The target is an archaeal protein containing a translation elongation factor IF5A C-terminal domain, with the sequence: MASASDLKKGSYFIHNNEPVRVIRKEVVVYGTHSHSKLKLFIQGLTEKGERNINLHHTDKVDIVEIIRKVGQVISKNDKVQIMDNVSYETLDANAPEEILNELNEGDLVTFVDFNGNVQIIDKRES

The starting design is an 86-residue minibinder: SRRRERKRRAVEELRRLIEEYPRRAGEDEEHLLNLLYFLIRAYKKDPEKAREAVEEMIEIFKDRKERRLFVIFLREFLRIIERAMQ

Predicted structure:
């Protein structure tokens, strides 16, 4: 697991159980001589705007690689199941409520897999 | 080759099967056609993986009363591709 000082513009890391992209990173000095922190401007995969957080340089961060994949919705019961259009694996997936409400069985989606978690990030037009 | 010809004929059979699937003014049945077309593409690309995908879809849907017709079509899909793969 890396430290927050290892984050760069374009890195993805897990924040509050969700992947976020680093838009930019600033060092912010507090007081006269002694304290600095990292101010990170971040954006979630389905967020339209950015927000900022403060971290210590040594805070542990879970840096992840985000690769967008295409899948097909198989079932929308208690949980959403999709099938990866390349591997044909069936995956249990999460989705933001607004996306979930628009999904139907058979729909094409963009998803990501991070640390074994599968998240739908967009409904695609067929 | 004989294998390639059997596959080509199977694809034709699958297309004819899907043409029989009802296309009603309603979201659920119409959207399920997208899954059947996806499975044809999967079969053309990787027959063994497509068979596994069809089997998994049958397991997902087999106990859902509102998906009985779809399961019937999935089982026929499976029979067609298994015969062609023998």
């Amino acid at each position: 697991m890396a430290s927050a000082s290892d984050l760069k513009k374009g890195s993805y890391f897990i924040h509050n159980n969700e992947p976020v992209r680093v838009i930019r990173k600033e060092v912010v000095v507090y007081g006269t001589h002694s304290h600095s922190k990292l101010k990170l401007f971040i954006q979630g995969l389905t967020e339209k705007g950015e927000r900022n957080i403060n971290l210590h340089h040594t805070d542990k961060v879970d840096i992840v690689e985000i690769i967008r994949k295409v899948g097909q919705v198989i079932s929308k019961n208690d949980k959403v199941q999709i099938m990866d259009n390349v591997s044909y694996e069936t995956l249990d997936a999460n989705a933001p409520e607004e996306i979930l409400n628009e999904l139907n069985e058979g729909d094409l989606v963009t998803f990501v897999d991070f640390n074994g978690n599968v998240q739908i990030i967009d409904k695609r037009e067929s | 080759s004989r294998r390639r010809e059997r596959k080509r004929r199977a694809v034709e059979e699958l297309r004819r099967l899907i043409e029989e699937y009802p296309r009603r003014a309603g979201e659920d049945e119409e959207h399920l056609l997208n899954l059947l077309y996806f499975l044809i593409r999967a079969y053309k690309k990787d027959p063994e993986k497509a068979r596994e995908a069809v089997e998994e879809m049958i397991e997902i849907f087999k106990d859902r009363k509102e998906r009985r017709l779809f399961v019937i079509f999935l089982r026929e899909f499976l029979r067609i591709i298994e015969r062609a793969m023998q």

The site lies on the target's strands and adjoining loops. Ile74, Met83 and Tyr88 offer a largely hydrophobic surface, bordered by polar residues including Gln72, Ser75, Gln81, Asn85 and Thr90. To one side runs an acidic stretch, Glu105, Gly106 and Asp107. The binder meets this surface with its second and third helices and the loop that follows them.

All structures and binding outcomes described here come from computation, not from measurement. Each round modifies the best design so far, called the parent. Every residue mentioned with a number below 70 belongs to the binder, and every one above 70 to the target.

## Round 1: positions 53 and 64

With alanine 53 changed to leucine and arginine 64 to glutamine, the variant is predicted to be a worse binder than the parent. In the parent, Ala53 on the third helix rests against target Met83, while Arg64 in the loop hydrogen-bonds to Ser75 and forms a salt bridge with Glu105. The variant cannot be placed reliably on the target. Leucine may crowd Met83, and neutral glutamine cannot form a salt bridge, but the two effects are not separable. The starting design remains the parent.

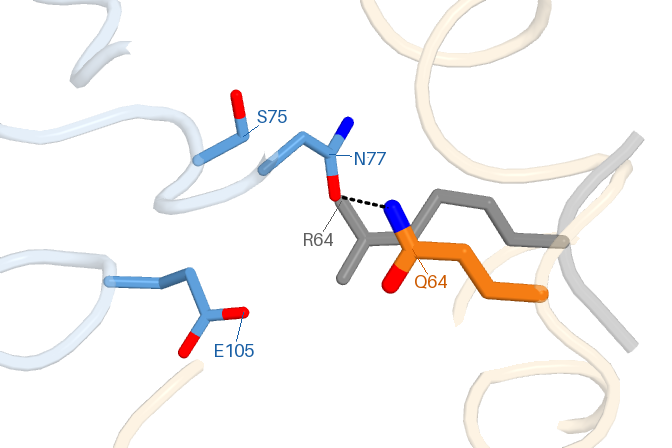
Arginine 64 to glutamine near target Ser75, Asn77 and Glu105, with the old side chain in gray, the new one in orange and target residues in blue. These views use one predicted model apiece and draw its polar contacts as dashes; the text goes by what most predictions agree on, which may be fewer bonds.

## Round 2: position 38

Replacing phenylalanine 38 with leucine increases the predicted affinity for the target. Phe38, on the second helix, touches Gln72, Met83, Asn85 and Tyr88, whereas leucine keeps to the hydrophobic pair, Met83 and Tyr88. Lys49 gains a salt bridge with Glu89 and His31 reaches Gly106, although Asn34 and Leu35 leave Gly106 and Ala53 loosens from Met83. The smaller side chain may let the helices settle more comfortably. Leu38 is carried forward.

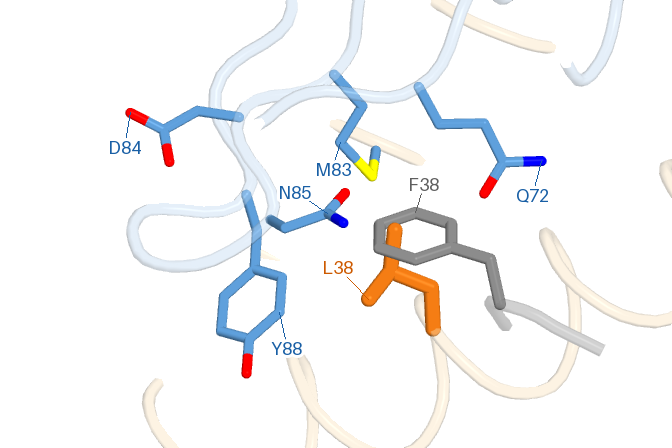
Phenylalanine 38 to leucine, with target Gln72, Met83, Asn85 and Tyr88.

## Round 3: positions 31 and 67

Changing histidine 31 to lysine together with arginine 67 to lysine seems, in the model, to hurt. Like histidine, Lys31 lies against Glu105 and Gly106. It adds a salt bridge to Asp107, but loses the backbone hydrogen bond to Gln72 and sits close to the target's Lys123, whose like charge may offset the gain. Lys67 preserves the salt bridge to Glu105, while Ile60 slips off Ile74. Neither replacement is kept.

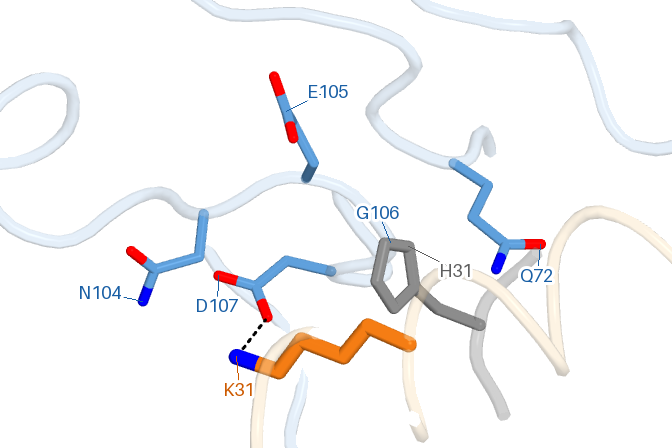
Histidine 31 to lysine, with target Gln72, Glu105, Gly106 and Asp107.

## Round 4: position 42

When alanine 42 to aspartate is modeled, the complex is strongly destabilized. Ala42 on the second helix sits against the ring of target Tyr88, and the variant finds no dependable binding position. A charged group is probably costly to shield from water in a space that suits a methyl group. The parent is unchanged.

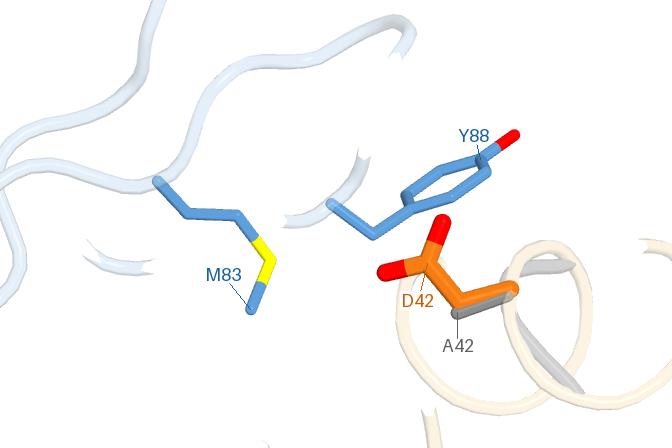
Alanine 42 to aspartate near target Met83 and Tyr88, with the variant laid onto the earlier design's pose.

## Round 5: position 64

According to the prediction, arginine 64 to lysine makes the binder about as good at holding the target as before. Lysine retains the salt bridge with Glu105 and adds hydrogen bonds to Ser75 and Asn77, while Glu56 loses its packing against Thr90. Either long, positive side chain appears to serve here. The parent keeps Arg64.

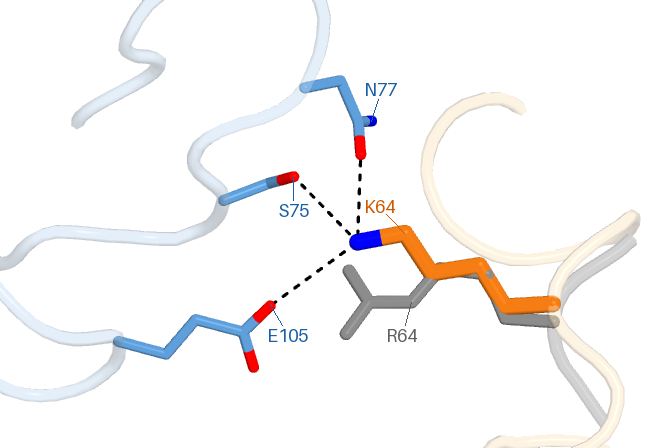
Arginine 64 to lysine, with target Ser75, Asn77 and Glu105.

## Round 6: positions 30 and 53

The variant combining glutamate 30 to alanine with alanine 53 to glycine is predicted to be a better binder than the parent. Position 30 has no persistent target contact in either form. Ala53 only grazes Met83 and Tyr88, and glycine grazes Met83 alone. The main differences lie along the second helix: Leu32 meets Glu105, Leu35 moves from Gln72 to Gly106, Leu38 regains Gln72, and His31 leaves Gly106. Extra room at 53 or one less negative charge near the acidic stretch could be responsible. Both replacements enter the parent.

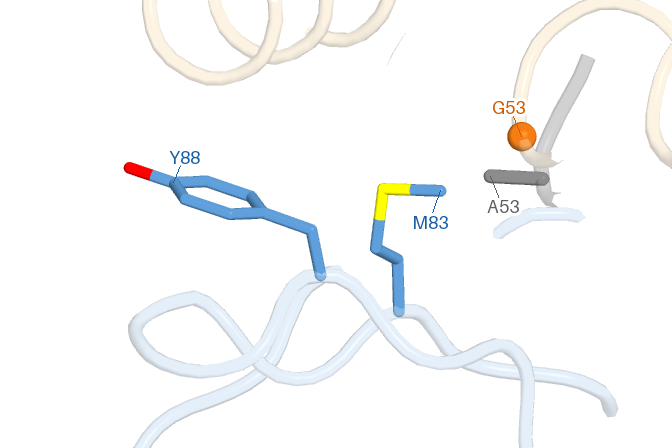
Alanine 53 to glycine, with target Met83 and Tyr88.

## Round 7: positions 35 and 42

Introducing leucine 35 to phenylalanine and alanine 42 to lysine greatly decreases the computed affinity. Leu35 lies against Gly106, whereas phenylalanine spreads over Gln72, Val73, Ile74 and Met83. Lys42 stays on Tyr88 and hydrogen-bonds to its backbone. Meanwhile Leu32 loses Glu105, and Leu38 loses Gln72 and Asn85. The bulkier residues may gain their own contacts by displacing the rest of the helix, though neither can be singled out. Both are discarded.

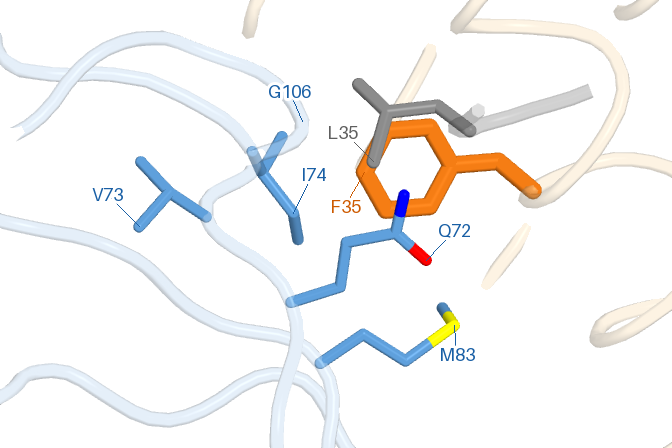
Leucine 35 to phenylalanine, with target Gln72, Val73, Ile74, Met83 and Gly106.

## Round 8: position 35

The change of leucine 35 to methionine appears to hurt predicted binding severely. Methionine touches Ile74 instead of Gly106, with no other contact altered. Because glycine has no side chain, it exposes backbone that branched leucine may cover better than a flexible, unbranched chain can. This shift alone hardly explains so large a loss. Leu35 stays.

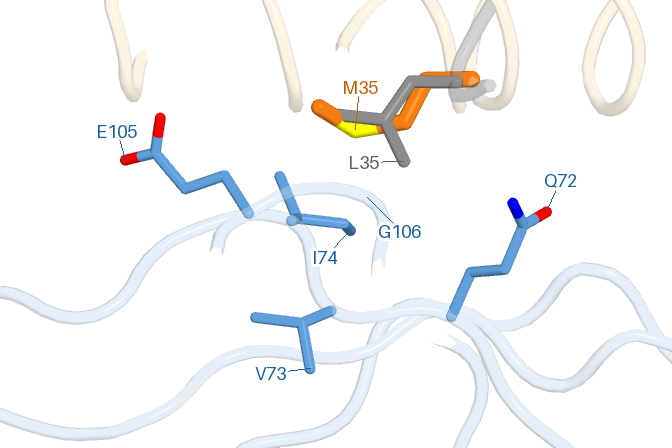
Leucine 35 to methionine, with target Gln72, Val73, Ile74, Glu105 and Gly106.

## Round 9: positions 22 and 41

When proline 22 to arginine and arginine 41 to threonine are modeled together, the complex is destabilized. Position 22, on the first helix, remains clear of the target. Arg41 on the second helix hydrogen-bonds to the backbone of Asn85, whereas the short threonine only brushes Tyr88. Leu32 also leaves Glu105. These losses may contribute, but an effect of position 22 on the binder's own structure cannot be excluded. The parent stands.

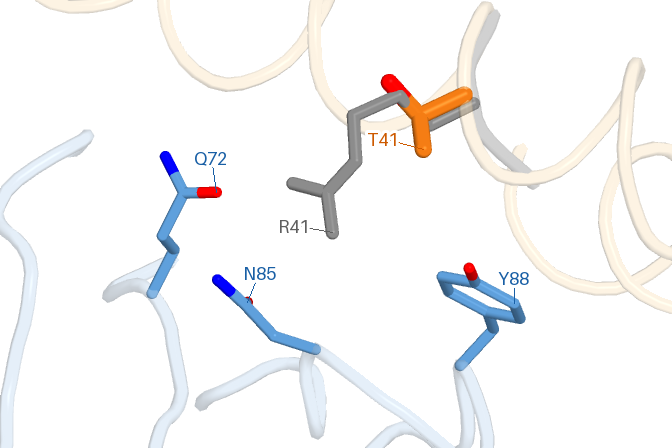
Arginine 41 to threonine, with target Gln72, Asn85 and Tyr88.

## Round 10: position 32

According to the prediction, leucine 32 to isoleucine makes the binder worse at holding the target. Leucine rests against Glu105, a contact isoleucine does not sustain. His31 and Asn34 gain hydrogen bonds to Gln72, but Leu35 leaves Gly106 and Leu38 leaves Gln72 and Asn85. Branching closer to the backbone probably changes how this helix seats itself. Leu32 is retained.

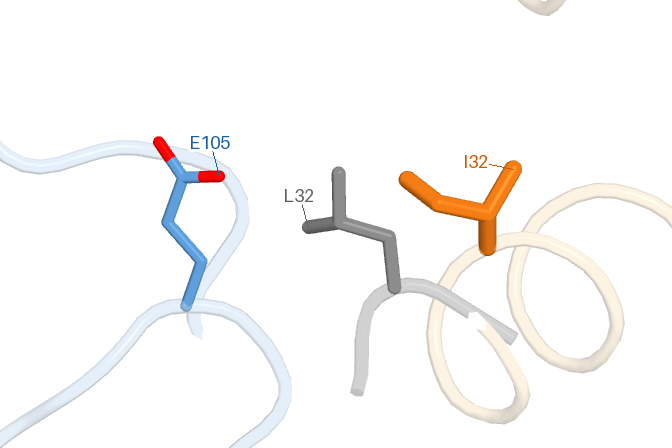
Leucine 32 to isoleucine, with target Glu105.

## Round 11: position 60

The isoleucine 60 to valine variant is expected to bind less well than the parent. Ile60 on the third helix spans target Ile74 and Gln81, while valine, one carbon smaller, reaches only Ile74. The extra length appears to cover useful surface, and Ile60 stays.

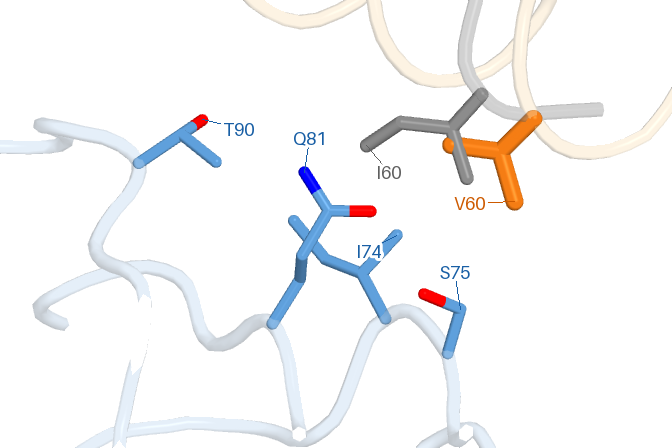
Isoleucine 60 to valine, with target Ile74, Ser75, Gln81 and Thr90.

## Round 12: position 61

Replacing phenylalanine 61 with alanine lowers the modeled affinity. The ring, on the third helix, contacts Ile74 and Glu105, and alanine holds neither. Ile60 picks up Ser75, but His31 loses its packing on Glu105, Leu39 leaves Met83, and Glu56 loses its hydrogen bond to Thr90. The ring therefore seems both to cover Ile74 and to help position its neighbors. The parent keeps Phe61.

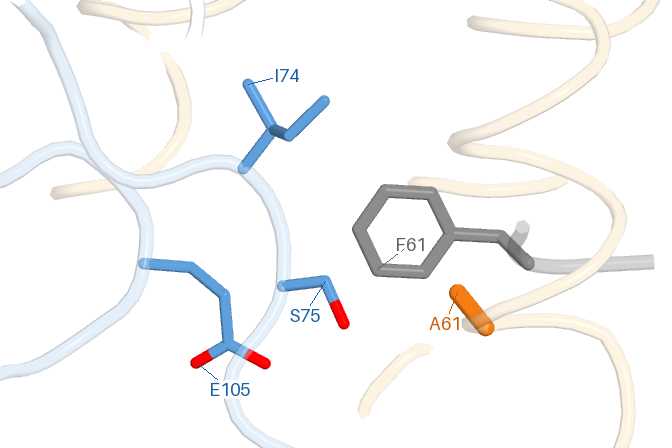
Phenylalanine 61 to alanine, with target Ile74, Ser75 and Glu105.

## Round 13: position 35

Changing leucine 35 to glutamine seems, by the computation, to do great harm. No trustworthy arrangement of the complex emerges to compare with leucine's contact on Gly106. A polar amide may be poorly accommodated here, but hydrophobic methionine also fares badly, suggesting that leucine's shape matters as well as its chemistry. The replacement is dropped.

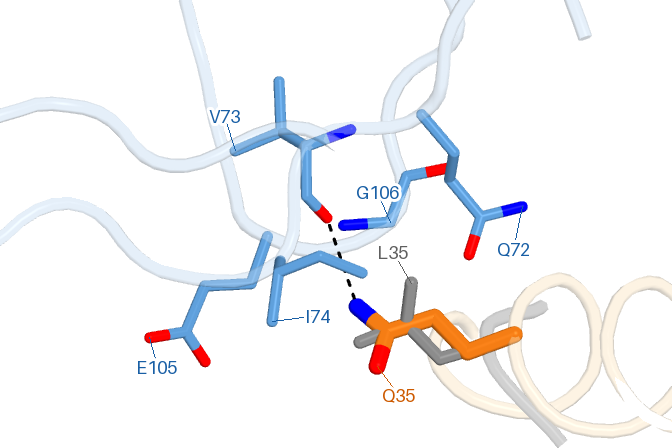
Leucine 35 to glutamine, with target Gln72, Val73, Ile74, Glu105 and Gly106.

## Round 14: positions 33 and 50

When leucine 33 to alanine and alanine 50 to glycine are modeled, the complex is essentially unaffected. These positions, on the second and third helices respectively, make no lasting target contact before or after, which fits the neutral result. His31 loses its packing against Glu105 at little apparent cost. The parent is unchanged.

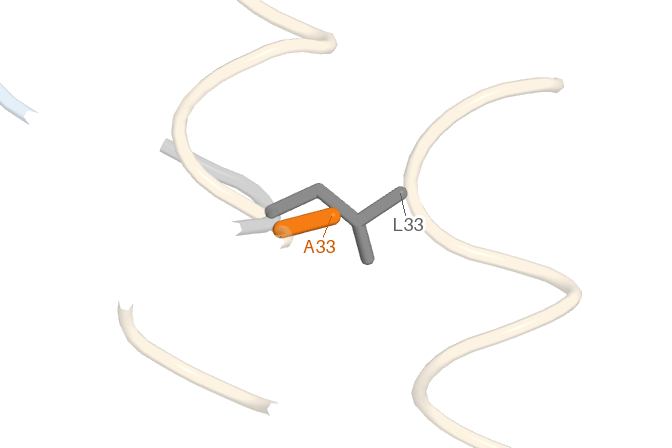
Leucine 33 to alanine, with no target residue close enough to be drawn.

## Round 15: position 56

According to the prediction, glutamate 56 to aspartate makes the binder better at holding the target. From the third helix, both residues lie against Thr90 and hydrogen-bond to it, so the contacts do not explain the gain. The shorter side chain may give up less freedom of movement in making the same bond. Asp56 is carried forward.

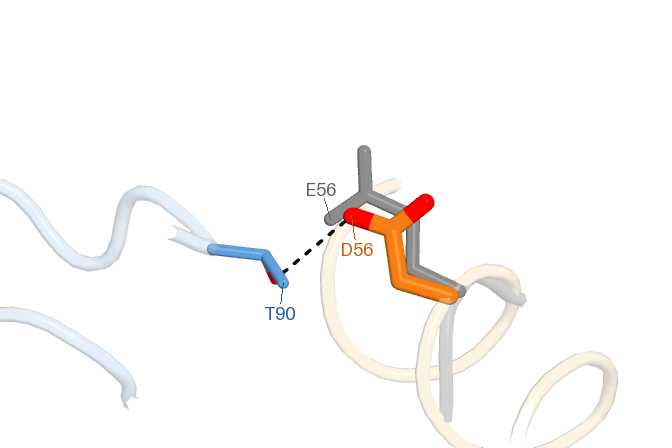
Glutamate 56 to aspartate, with target Thr90.

## Round 16: position 41

The arginine 41 to glutamate variant is predicted to be a far worse binder than the parent. In this parent Arg41 lies against Tyr88, and glutamate does the same. The differences are farther along the helix and resemble round 10: His31 and Asn34 gain hydrogen bonds to Gln72, while Leu32, Leu35 and Leu38 lose Glu105, Gly106 and Gln72, respectively. That reseating may account for the loss, though the contacts do not show why glutamate causes it. The variant is set aside.

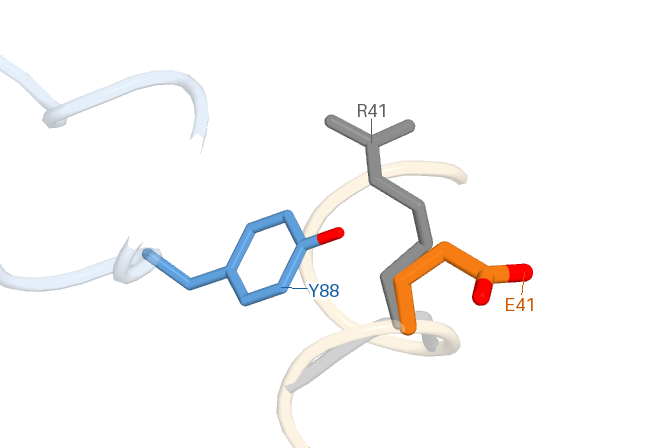
Arginine 41 to glutamate near target Tyr88, with the old binder laid onto the new pose.

## Round 17: positions 31 and 41

Introducing histidine 31 to asparagine and arginine 41 to aspartate increases the predicted affinity. His31 touches and hydrogen-bonds to Glu105. Asn31 instead bonds to the Glu105 backbone and to Asp107 while resting on Gly106, and Asn34 gains a hydrogen bond to the Gly106 backbone. Neutral amides plausibly suit this stretch, donating hydrogen bonds without placing a charge near Lys123.

Asp41 makes only glancing contact with Tyr88, and Phe61 leaves Glu105. Negative charge at 41 is evidently tolerable in this setting, so charge alone is an unlikely explanation for round 16. Neither replacement is tested alone, and both are carried forward.

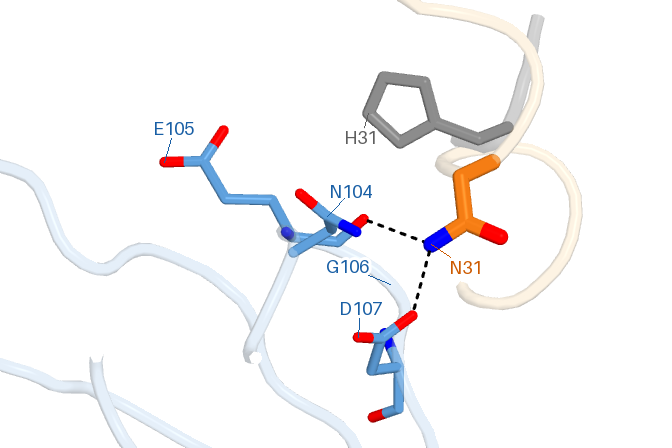
Histidine 31 to asparagine, with target Asn104, Glu105, Gly106 and Asp107.

## Round 18: positions 53 and 56

Changing glycine 53 to valine and aspartate 56 to asparagine appears to weaken modeled binding. Valine presses on Met83 where glycine merely skims it, and Asn56 keeps the hydrogen bond to Thr90 without the accompanying packing. Lys45 gains a hydrogen bond to Tyr88, but Asn31 loses the Glu105 backbone, Leu39 loses Met83 and Ile60 loses Gln81. Bulk at 53 may prop the surfaces apart, consistent with round 1, although the lost charge at 56 could also matter. Neither is kept.

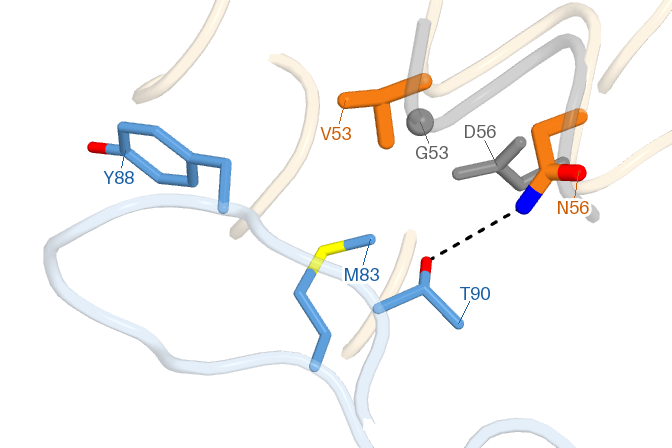
Glycine 53 to valine and aspartate 56 to asparagine, with target Met83, Tyr88 and Thr90.

## The final design and the target's preferences

The best design overall comes from round 17 and carries Ala30, Asn31, Leu38, Asp41, Gly53 and Asp56. It is predicted to bind far better than the starting design, with a confidently modeled interface.

Its sequence is: SRRRERKRRAVEELRRLIEEYPRRAGEDEANLLNLLYLLIDAYKKDPEKAREGVEDMIEIFKDRKERRLFVIFLREFLRIIERAMQ

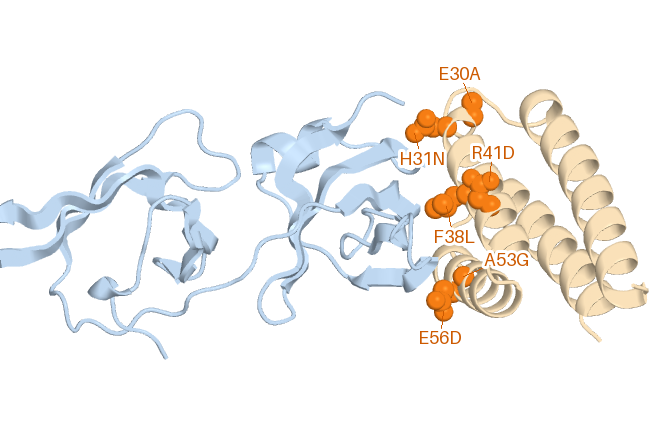
The final complex, with the target in pale blue, the binder in pale orange and side chains that differ from the start as orange spheres.

The predictions favor a closely fitted hydrophobic center, in which binder Leu35, Leu38, Leu39, Ala42, Met57, Ile60 and Phe61 cover target Ile74, Met83 and Tyr88. Leucine is strongly preferred at 35, and outperforms phenylalanine at 38 and isoleucine at 32, beside Glu105. Positions 60 and 61 need their bulk. Small residues appear best at 42 and 53, although the evidence for 53 comes only from paired replacements.

Around that center, the models favor a short acidic side chain at 56 for target Thr90 and, less certainly, a neutral amide at 31 for the Glu105 backbone and Asp107. The best design also pairs Lys49 with Glu89, and Arg64 and Arg67 with Glu105, with lysine serving about equally well at 64.

The predictions argue against aspartate at 42, glutamate at 41 and any of the tested substitutes for Leu35, and more tentatively against bulk at 53 or a positive charge at 31 near target Lys123. On this surface, a side chain that gains contacts of its own can still lower predicted binding when its neighbors lose theirs.